# Fitting a minibinder to a TNase-like domain

A methionine juts from a helix on the target, a TNase-like domain-containing protein from Eubacteriales, and an 80-residue minibinder is modelled around it. Every structure and outcome here is computed, and none is measured.

Target sequence: MDLYKCTIADLAYYENEKRIVVKVDIQDDNIEMSCKVDGVCFSAAGEYYFETFQLFRDRLLELGYGIKCNGSRINAIQSGMMGYCEKIYLVEFGKQALNKDIFNIWDYADIKEFPSTEEQKLFANKWYNGF

Starting binder: RKMTKKAKKLAKDFSSKMASSGNIPPSPKLLPDLFSKEDIEKFKKDVKKFLKEFKKNNGSPKMAKHFEDEEKKFLKAVKQ

Here is the predicted structure of the unmutated complex.
């Protein structure tokens, strides 16, 4: 079980930021992620780490919050070998994903756009197909 | 059935370690020789060592199969 301090932005009032603690637990059959925002619990579970992060992040997006971390970037992609850890690639069209492109999902990112899972999947598909 | 605390840590640490070796394969025409024969052999040895220790610590068979499948995909991708 791991704990991560993250910053969330209120999308209706973008200057308003909050700190949250995200709990991540890797179990036999799934990965669980949870936090509290203003006393209300939010959680997601999935088979793989980044997939679960995307579910968790999308629940917060539905409530009008964006998570200011590398995992929220539109170009975040996780390989199959990364399936049980907090690492991702931040990729560029036409380029291989290399060691220098590996980042921690939860590390702070000063971002102002908060794509959904579908937007990240579209970007990833373009990246895979653009070679 | 339930993984030990050590097995959970082994899976997370191995997944993180293999991040540097487990690249997402590009299209075949843009896959240069990123990995030497020595790199590939070390990768195979590292996977074998991990799986042995993971199973010894009651690691999830589902997770073990996942890493086995990902190794096969990688080895296929770096082959001509």
């Amino acid at each position: 079980m791991d704990l991560y301090k993250c910053t969330i932005a209120d999308l209706a009032y973008y200057e308003n930021e909050k700190r949250i603690v995200v709990k991540v637990d890797i179990q036999d059959d799934n990965i669980e992620m949870s936090c509290k925002v203003d006393g209300v619990c939010f959680s997601a579970a999935g088979e793989y780490y980044f997939e679960t992060f995307q579910l968790f992040r999308d629940r917060l997006l539905e409530l009008g919050y964006g998570i200011k971390c590398n995992g929220s970037r539109i170009n975040a992609i996780q390989s199959g070998m990364m399936g049980y850890c907090e690492k991702i690639y931040l990729v560029e069209f036409g380029k291989q994903a290399l060691n220098k492109d590996i980042f921690n999902i939860w590390d702070y990112a000063d971002i102002k756009e908060f794509p959904s899972t579908e937007e990240q999947k579209l970007f990833a598909n373009k990246w895979y197909n653009g070679f | 059935r339930k993984m030990t605390k050590k097995a959970k840590k082994l899976a997370k640490d191995f997944s993180s370690k293999m991040a540097s070796s487990g690249n997402i394969p590009p299209s075949p025409k843009l896959l240069p020789d990123l990995f030497s024969k020595e790199d590939i052999e070390k990768f195979k040895k590292d996977v074998k060592k991990f799986l042995k220790e993971f199973k010894k610590n009651n690691g999830s068979p589902k997770m073990a199969k996942h890493f086995e499948d990902e190794e096969k995909k990688f080895l296929k991708a770096v082959k001509q």

That methionine is the target's Met81, initially touched by the binder's Met18, Phe43, Phe67 and Glu70. Each design mutates the template, meaning the best binder so far, and is compared with it. Residues belong to the binder unless called the target's.

## Design 1

Problem: Phenylalanine goes in place of Met18 and Leu34, and arginine in place of Ser27. Met18 touches the target's Met81, Leu34 the target's Gln96, and Ser27 nothing steadily. Where does this design stand?

Solution: Behind the template in predicted binding. Phe18 keeps its partner, Arg27 grazes the target's Trp127 and Tyr128, and Phe34 loses contact. The added bulk apparently buys little.

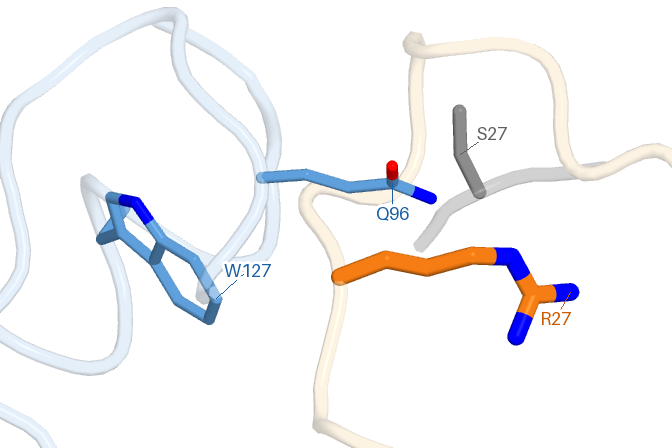
Arginine in place of Ser27 near the target's Gln96 and Trp127, with the old binder superimposed (old side chain gray, new orange, target blue). Dashes in these pictures mark polar contacts in a single prediction; the text goes by what most predictions agree on, which may be fewer bonds.

## Design 2

Problem: Arginine goes in place of Lys12, leucine of Asn23, and tyrosine of Leu30. Lys12 forms salt bridges with the target's Asp2 and Glu86, Asn23 is free, and Leu30 brushes the target's Gln96. How does this design bind?

Solution: More weakly, the prediction says. All three positions keep their contact patterns, leaving the decline unexplained.

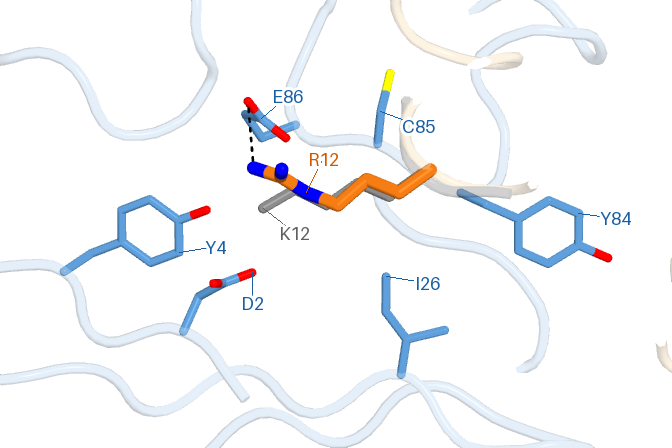
Arginine in place of Lys12, with the target's Asp2 and Glu86.

## Design 3

Problem: Lysine goes in place of Ser15, which hydrogen-bonds from helix 1 to the target's backbone at Met81, Gly83 and Tyr84. Is binding increased, decreased or unchanged?

Solution: Sharply decreased in the prediction, which finds no reliable arrangement of the pair. A long, charged side chain probably cannot fit where a small hydroxyl nestles against backbone.

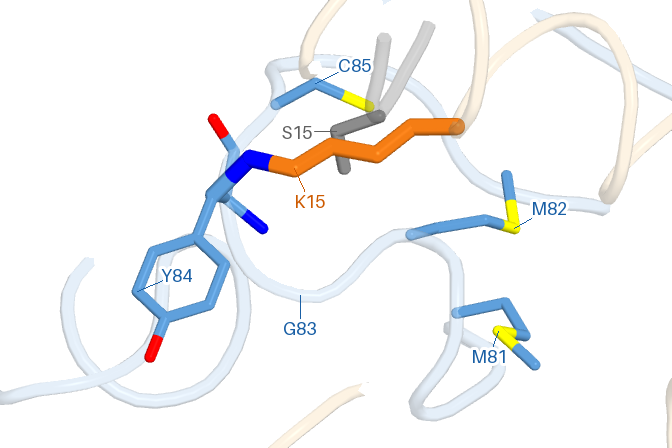
Lysine in place of Ser15, with the target's Met81 through Cys85.

## Design 4

Problem: Lysine goes in place of Ser21, which has no lasting partner, and glutamine in place of Lys29, which rests on the target's Phe131. Help, hindrance or neither?

Solution: A predicted help, and this becomes the template. Lys21 only skims the target's Asn99 and Gln29 holds no steady contact, so the gain has no evident source.

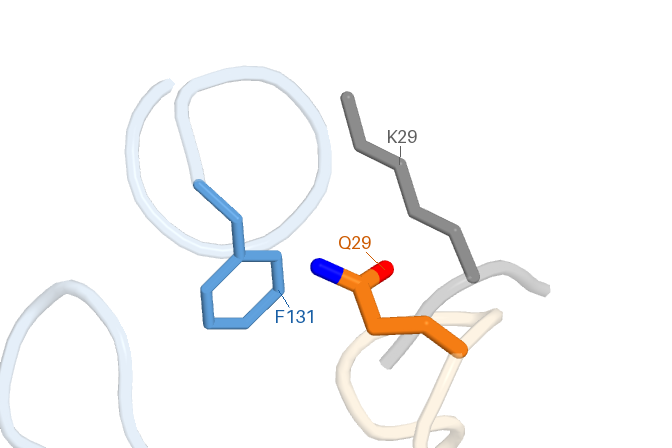
Glutamine in place of Lys29, with the target's Phe131.

## Design 5

Problem: Glutamate goes in place of Lys2, which grazes the target's Asp28, and threonine in place of Pro25, a loop residue without a partner. Is the binder likely stickier?

Solution: No, it is predicted to be far less sticky. Neither newcomer settles against the target. Glutamate may be repelled by the nearby aspartate, or losing proline may loosen the loop.

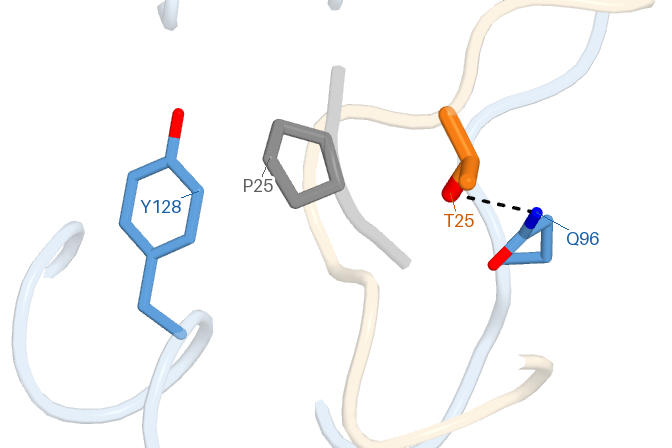
Threonine in place of Pro25, with the target's Gln96 and Tyr128.

## Design 6

Problem: Isoleucine goes in place of Met63, which leans from helix 3 onto the target's Tyr84. Does the binder attach better?

Solution: Yes, in the model, and this becomes the template. Ile63 keeps that contact, while Met3 gains the target's Ile26 and Gln27, and Lys8 pairs with the target's Asp25. A few contacts elsewhere lapse. The stiffer, branched side chain may seat the helices better.

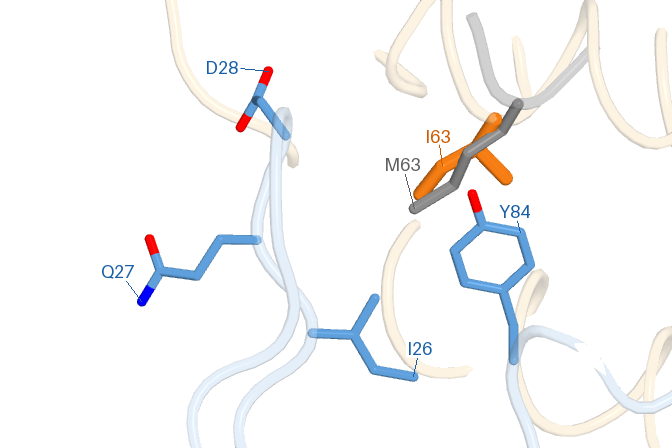
Isoleucine in place of Met63, with the target's Tyr84 and Ile26 through Asp28.

## Design 7

Problem: Arginine goes in place of Leu30, now resting on the target's Gln96, and tyrosine in place of Glu71, which skims the target's Met81. Where does this design stand?

Solution: About level in predicted binding, so the template stays. Arg30 loses contact and Tyr71 still only skims, suggesting that both positions are peripheral.

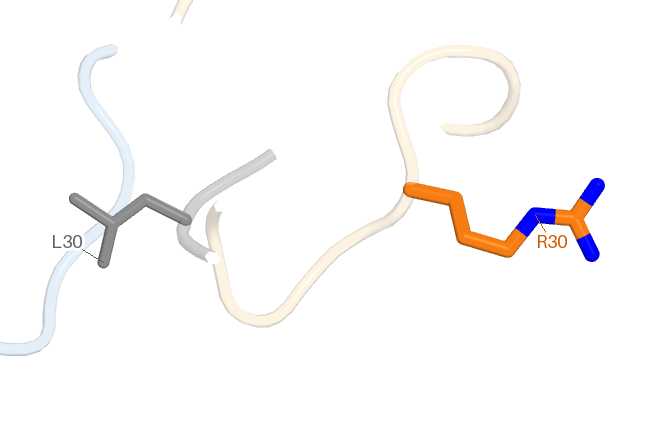
Arginine in place of Leu30, with the old binder superimposed and no target residue nearby.

## Design 8

Problem: Serine goes in place of Lys8, glutamine of Lys12, and aspartate of Glu70. The lysines pair with the target's Asp25, Asp2 and Glu86, while Glu70 lies against the target's Gly80 and Met81. How does this design bind?

Solution: Far more weakly, by prediction. Asp70 keeps its partners, but the lysines' salt bridges vanish, along with Met3's hold. Removing positive charge from an acidic patch is the likeliest cause, though untested alone.

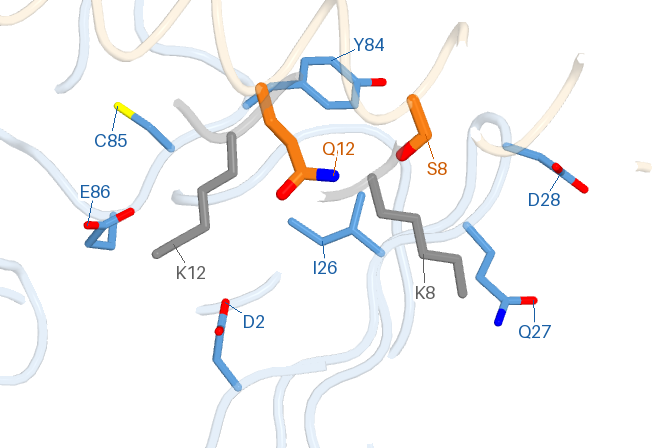
Serine and glutamine in place of Lys8 and Lys12, with the target's Asp2, Ile26, Asp28 and Glu86.

## Design 9

Problem: Isoleucine goes in place of Pro26, which sits on the target's Trp127, and leucine in place of Ile63, on the target's Tyr84. Is binding increased, decreased or unchanged?

Solution: Predicted binding is greatly decreased. The new isoleucine merely brushes the tryptophan. Leu63 keeps its partner, but the contacts Met3 and Lys8 gained in design 6 disappear. Either proline's rigid ring or isoleucine's shape could be missed.

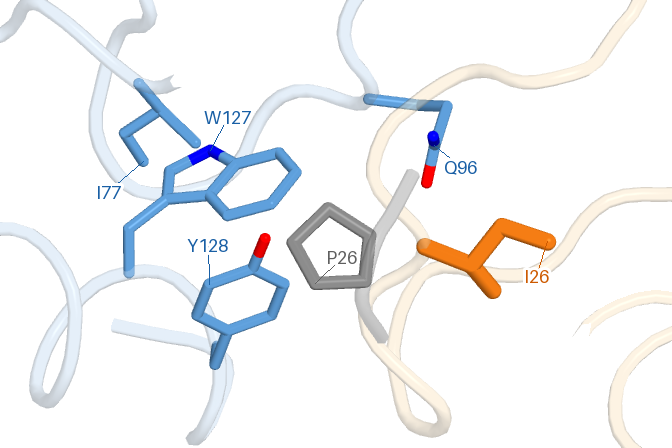
Isoleucine in place of Pro26, with the target's Ile77, Trp127 and Tyr128.

## Design 10

Problem: Proline goes in place of Ser20, asparagine of Ser27, and methionine of Ile63. Ser20's backbone bonds to the target's Asn99, Ser27 grazes the target's Phe131, and Ile63 meets the target's Tyr84. Help, hindrance or neither?

Solution: A large predicted hindrance. Asn27's backbone bonds to the target's Gln96, but Pro20 trades its hydrogen bond for packing and may distort helix 1. Restoring Met63 also appears to undo design 6's gains.

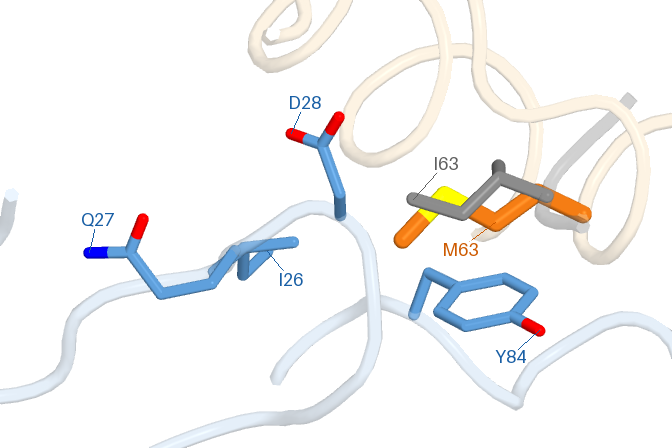
Methionine in place of Ile63, with the target's Tyr84 and Ile26 through Asp28.

## Design 11

Problem: Valine goes in place of Gln29, which just reaches the target's Phe131. Is the binder likely stickier?

Solution: No, predicted stickiness is about unchanged, and the template stays. Val29 finds no partner, so glutamine probably contributes little here.

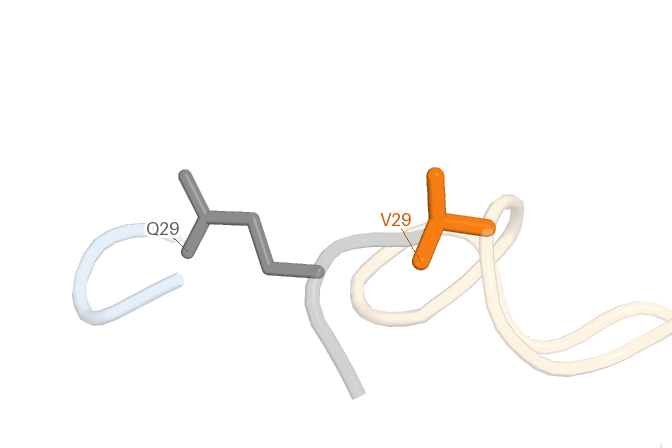
Valine in place of Gln29, with the old binder superimposed and no target residue nearby.

## Design 12

Problem: Tyrosine goes in place of Ser16, which hydrogen-bonds to the target's Lys87, and aspartate in place of His66, which meets the target's Tyr48, Gly80 and Tyr84. Does the binder attach better?

Solution: No, it is modelled to attach less well. Tyr16 packs but loses the hydrogen bond. Asp66 bonds to both target tyrosines yet brings negative charge near the target's Glu47, a plausible source of repulsion.

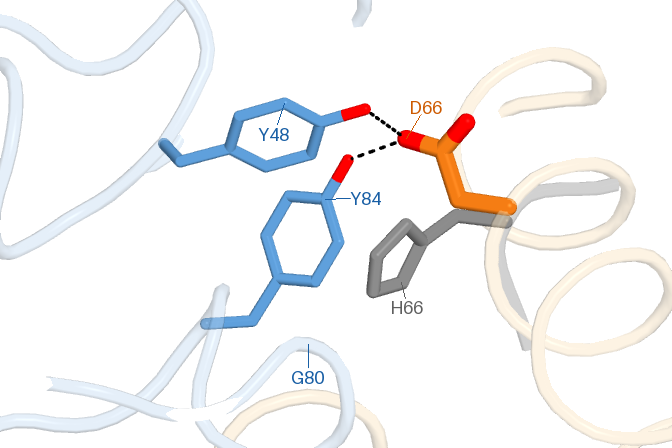
Aspartate in place of His66, with the target's Tyr48, Gly80 and Tyr84.

## Design 13

Problem: Asparagine goes in place of Met3, glutamine of Ile24, and methionine of Phe67. Met3 covers the target's Ile26 through Asp28, Ile24 brushes the target's Ser79 and Tyr89, and Phe67 spans the target's Met81 and Tyr84. Where does this design stand?

Solution: Far behind in predicted binding, with no trustworthy placement on the target. Lost hydrophobic packing is a plausible cause, but no single mutation can be blamed.

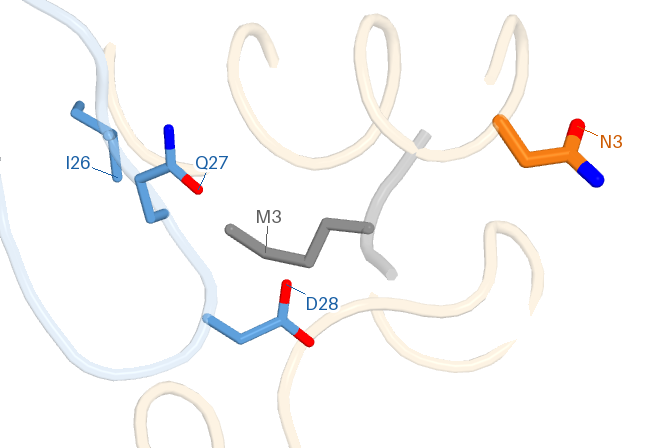
Asparagine in place of Met3, superimposed on the earlier pose beside the target's Ile26 through Asp28.

## Design 14

Problem: Glutamate goes in place of Lys79, which ends helix 3 without a steady partner. How does this design bind?

Solution: Much like the template, by prediction, so the template stays. Glu79 also stays clear, probably too distant for its charge to matter.

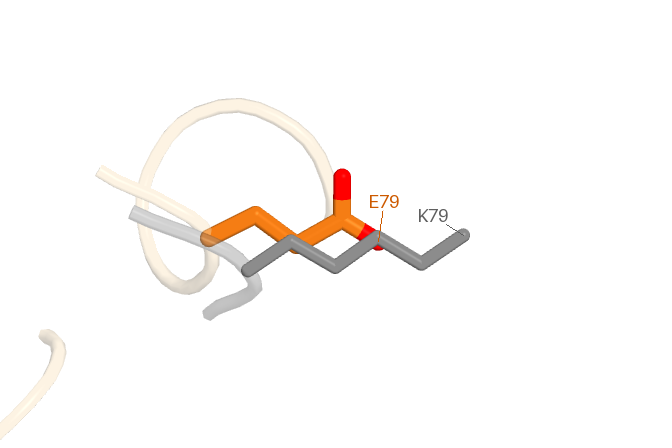
Glutamate in place of Lys79, with no target residue nearby.

## Design 15

Problem: Isoleucine goes in place of Leu31, which grazes the target's Gln96. Is binding increased, decreased or unchanged?

Solution: Essentially unchanged in the model, and the template stays. Ile31 gives up a contact that was presumably worth little.

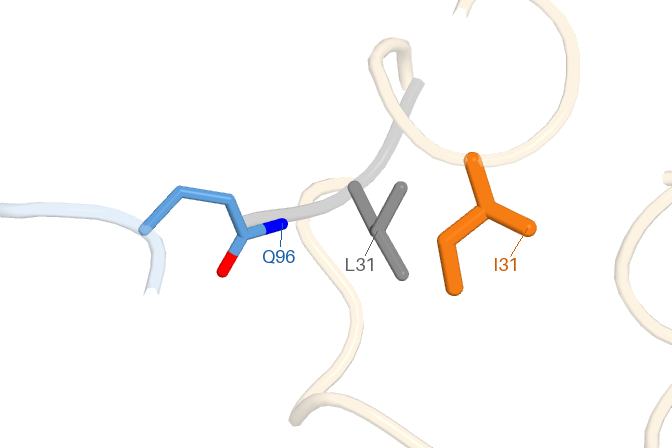
Isoleucine in place of Leu31, with the target's Gln96.

## Design 16

Problem: Tyrosine goes in place of Ser15, now bonded to the target's backbone at Met81 and Tyr84. Help, hindrance or neither?

Solution: A predicted hindrance. The ring reaches the target's Met82, Tyr89 and Ile102, but serine's backbone bonds are lost. As with lysine, the space seems to suit something smaller.

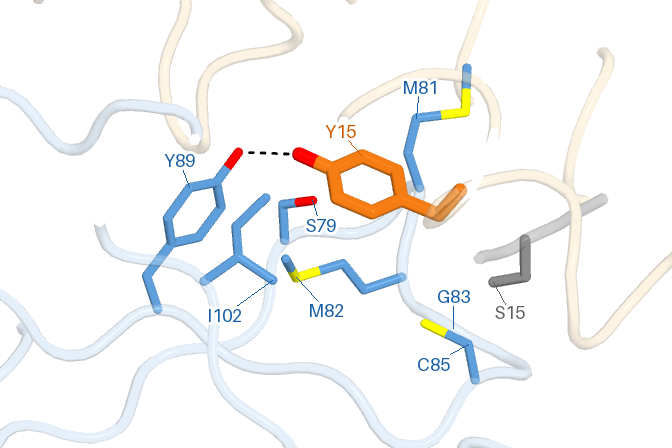
Tyrosine in place of Ser15, with the target's Met81, Met82, Tyr89 and Ile102.

## Design 17

Problem: Aspartate goes in place of Ser20, alanine of Ile24, and tyrosine of Ser27. Ser20's backbone bonds to the target's Asn99, while the other two brush the target's Ser79, Tyr89 and Phe131. Is the binder likely stickier?

Solution: Yes, it is predicted to be stickier, and becomes the template. Asp20 adds a salt bridge to the target's Lys87. Ala24 touches the target's Met81 and Met82, and its backbone bonds to the target's Ser79 and Tyr89, perhaps because a smaller residue lets the loop approach. Tyr27 only grazes the target's Tyr128. The credit cannot be divided.

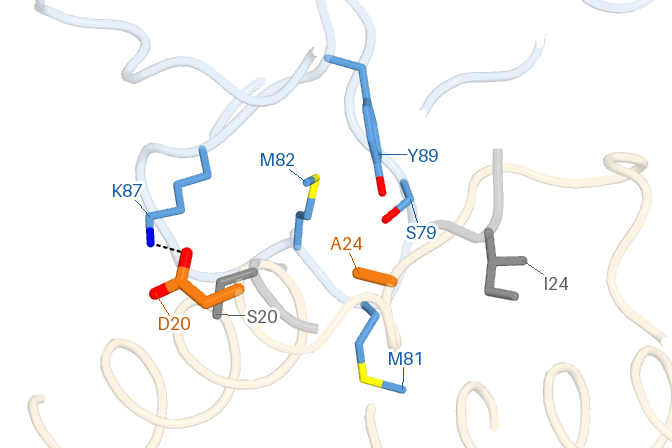
Aspartate and alanine in place of Ser20 and Ile24, with the old binder superimposed, beside the target's Ser79, Lys87 and Tyr89.

## Design 18

Problem: Lysine goes in place of Arg1, which skims the target's Asp28. Does the binder attach better?

Solution: No, it is predicted to attach about as before, so the template stays. Lys1 offers the same charge and the same glancing contact.

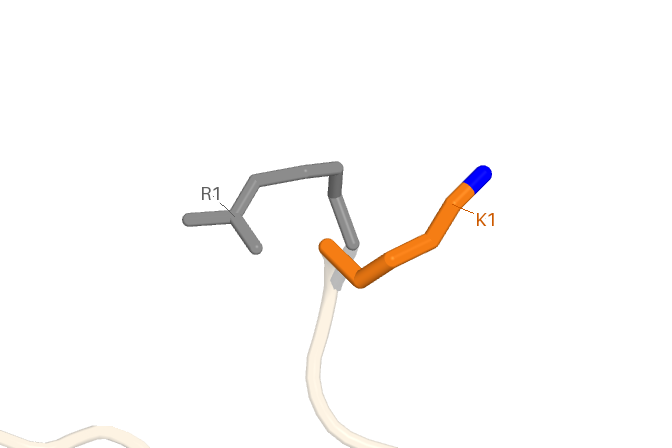
Lysine in place of Arg1, with no target residue nearby.

## What the target wants

Design 17 is the best overall, with a confidently modelled interface and predicted binding far ahead of the start. It carries Asp20, Lys21, Ala24, Tyr27, Gln29 and Ile63.

Final binder: RKMTKKAKKLAKDFSSKMADKGNAPPYPQLLPDLFSKEDIEKFKKDVKKFLKEFKKNNGSPKIAKHFEDEEKKFLKAVKQ

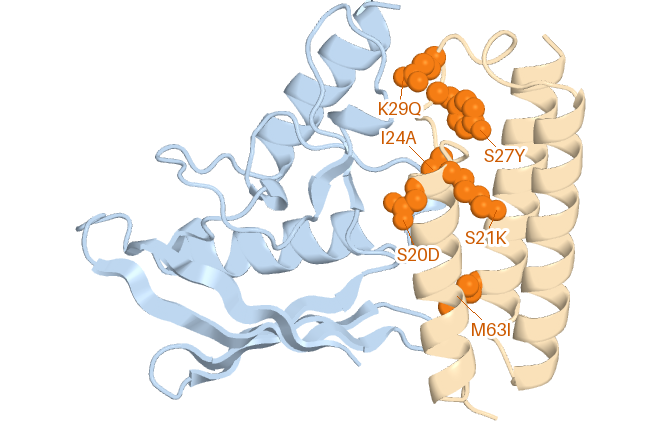
The final complex, with the target pale blue, the binder pale orange and mutated side chains as orange spheres.

The predictions favor hydrophobic cover for the target's Met81 and Tyr84, supplied by Met18, Phe43, Ile63 and Phe67, with small Ser15 bonding to the backbone alongside. Single mutations support Ser15 and Ile63, while the other preferences are inferred from grouped mutations or contacts.

Around that core, they favor Lys8 and Lys12 facing the target's acids, Asp20 facing the target's Lys87, and Met3 on the target's Ile26 through Asp28. In the loop, they favor a small residue at 24 and Pro26 against the target's Trp127 and Tyr128.

They disfavor bulk at 15, neutralizing the two lysines, replacing the prolines at 25 and 26, and an acid at 66 near the target's Glu47.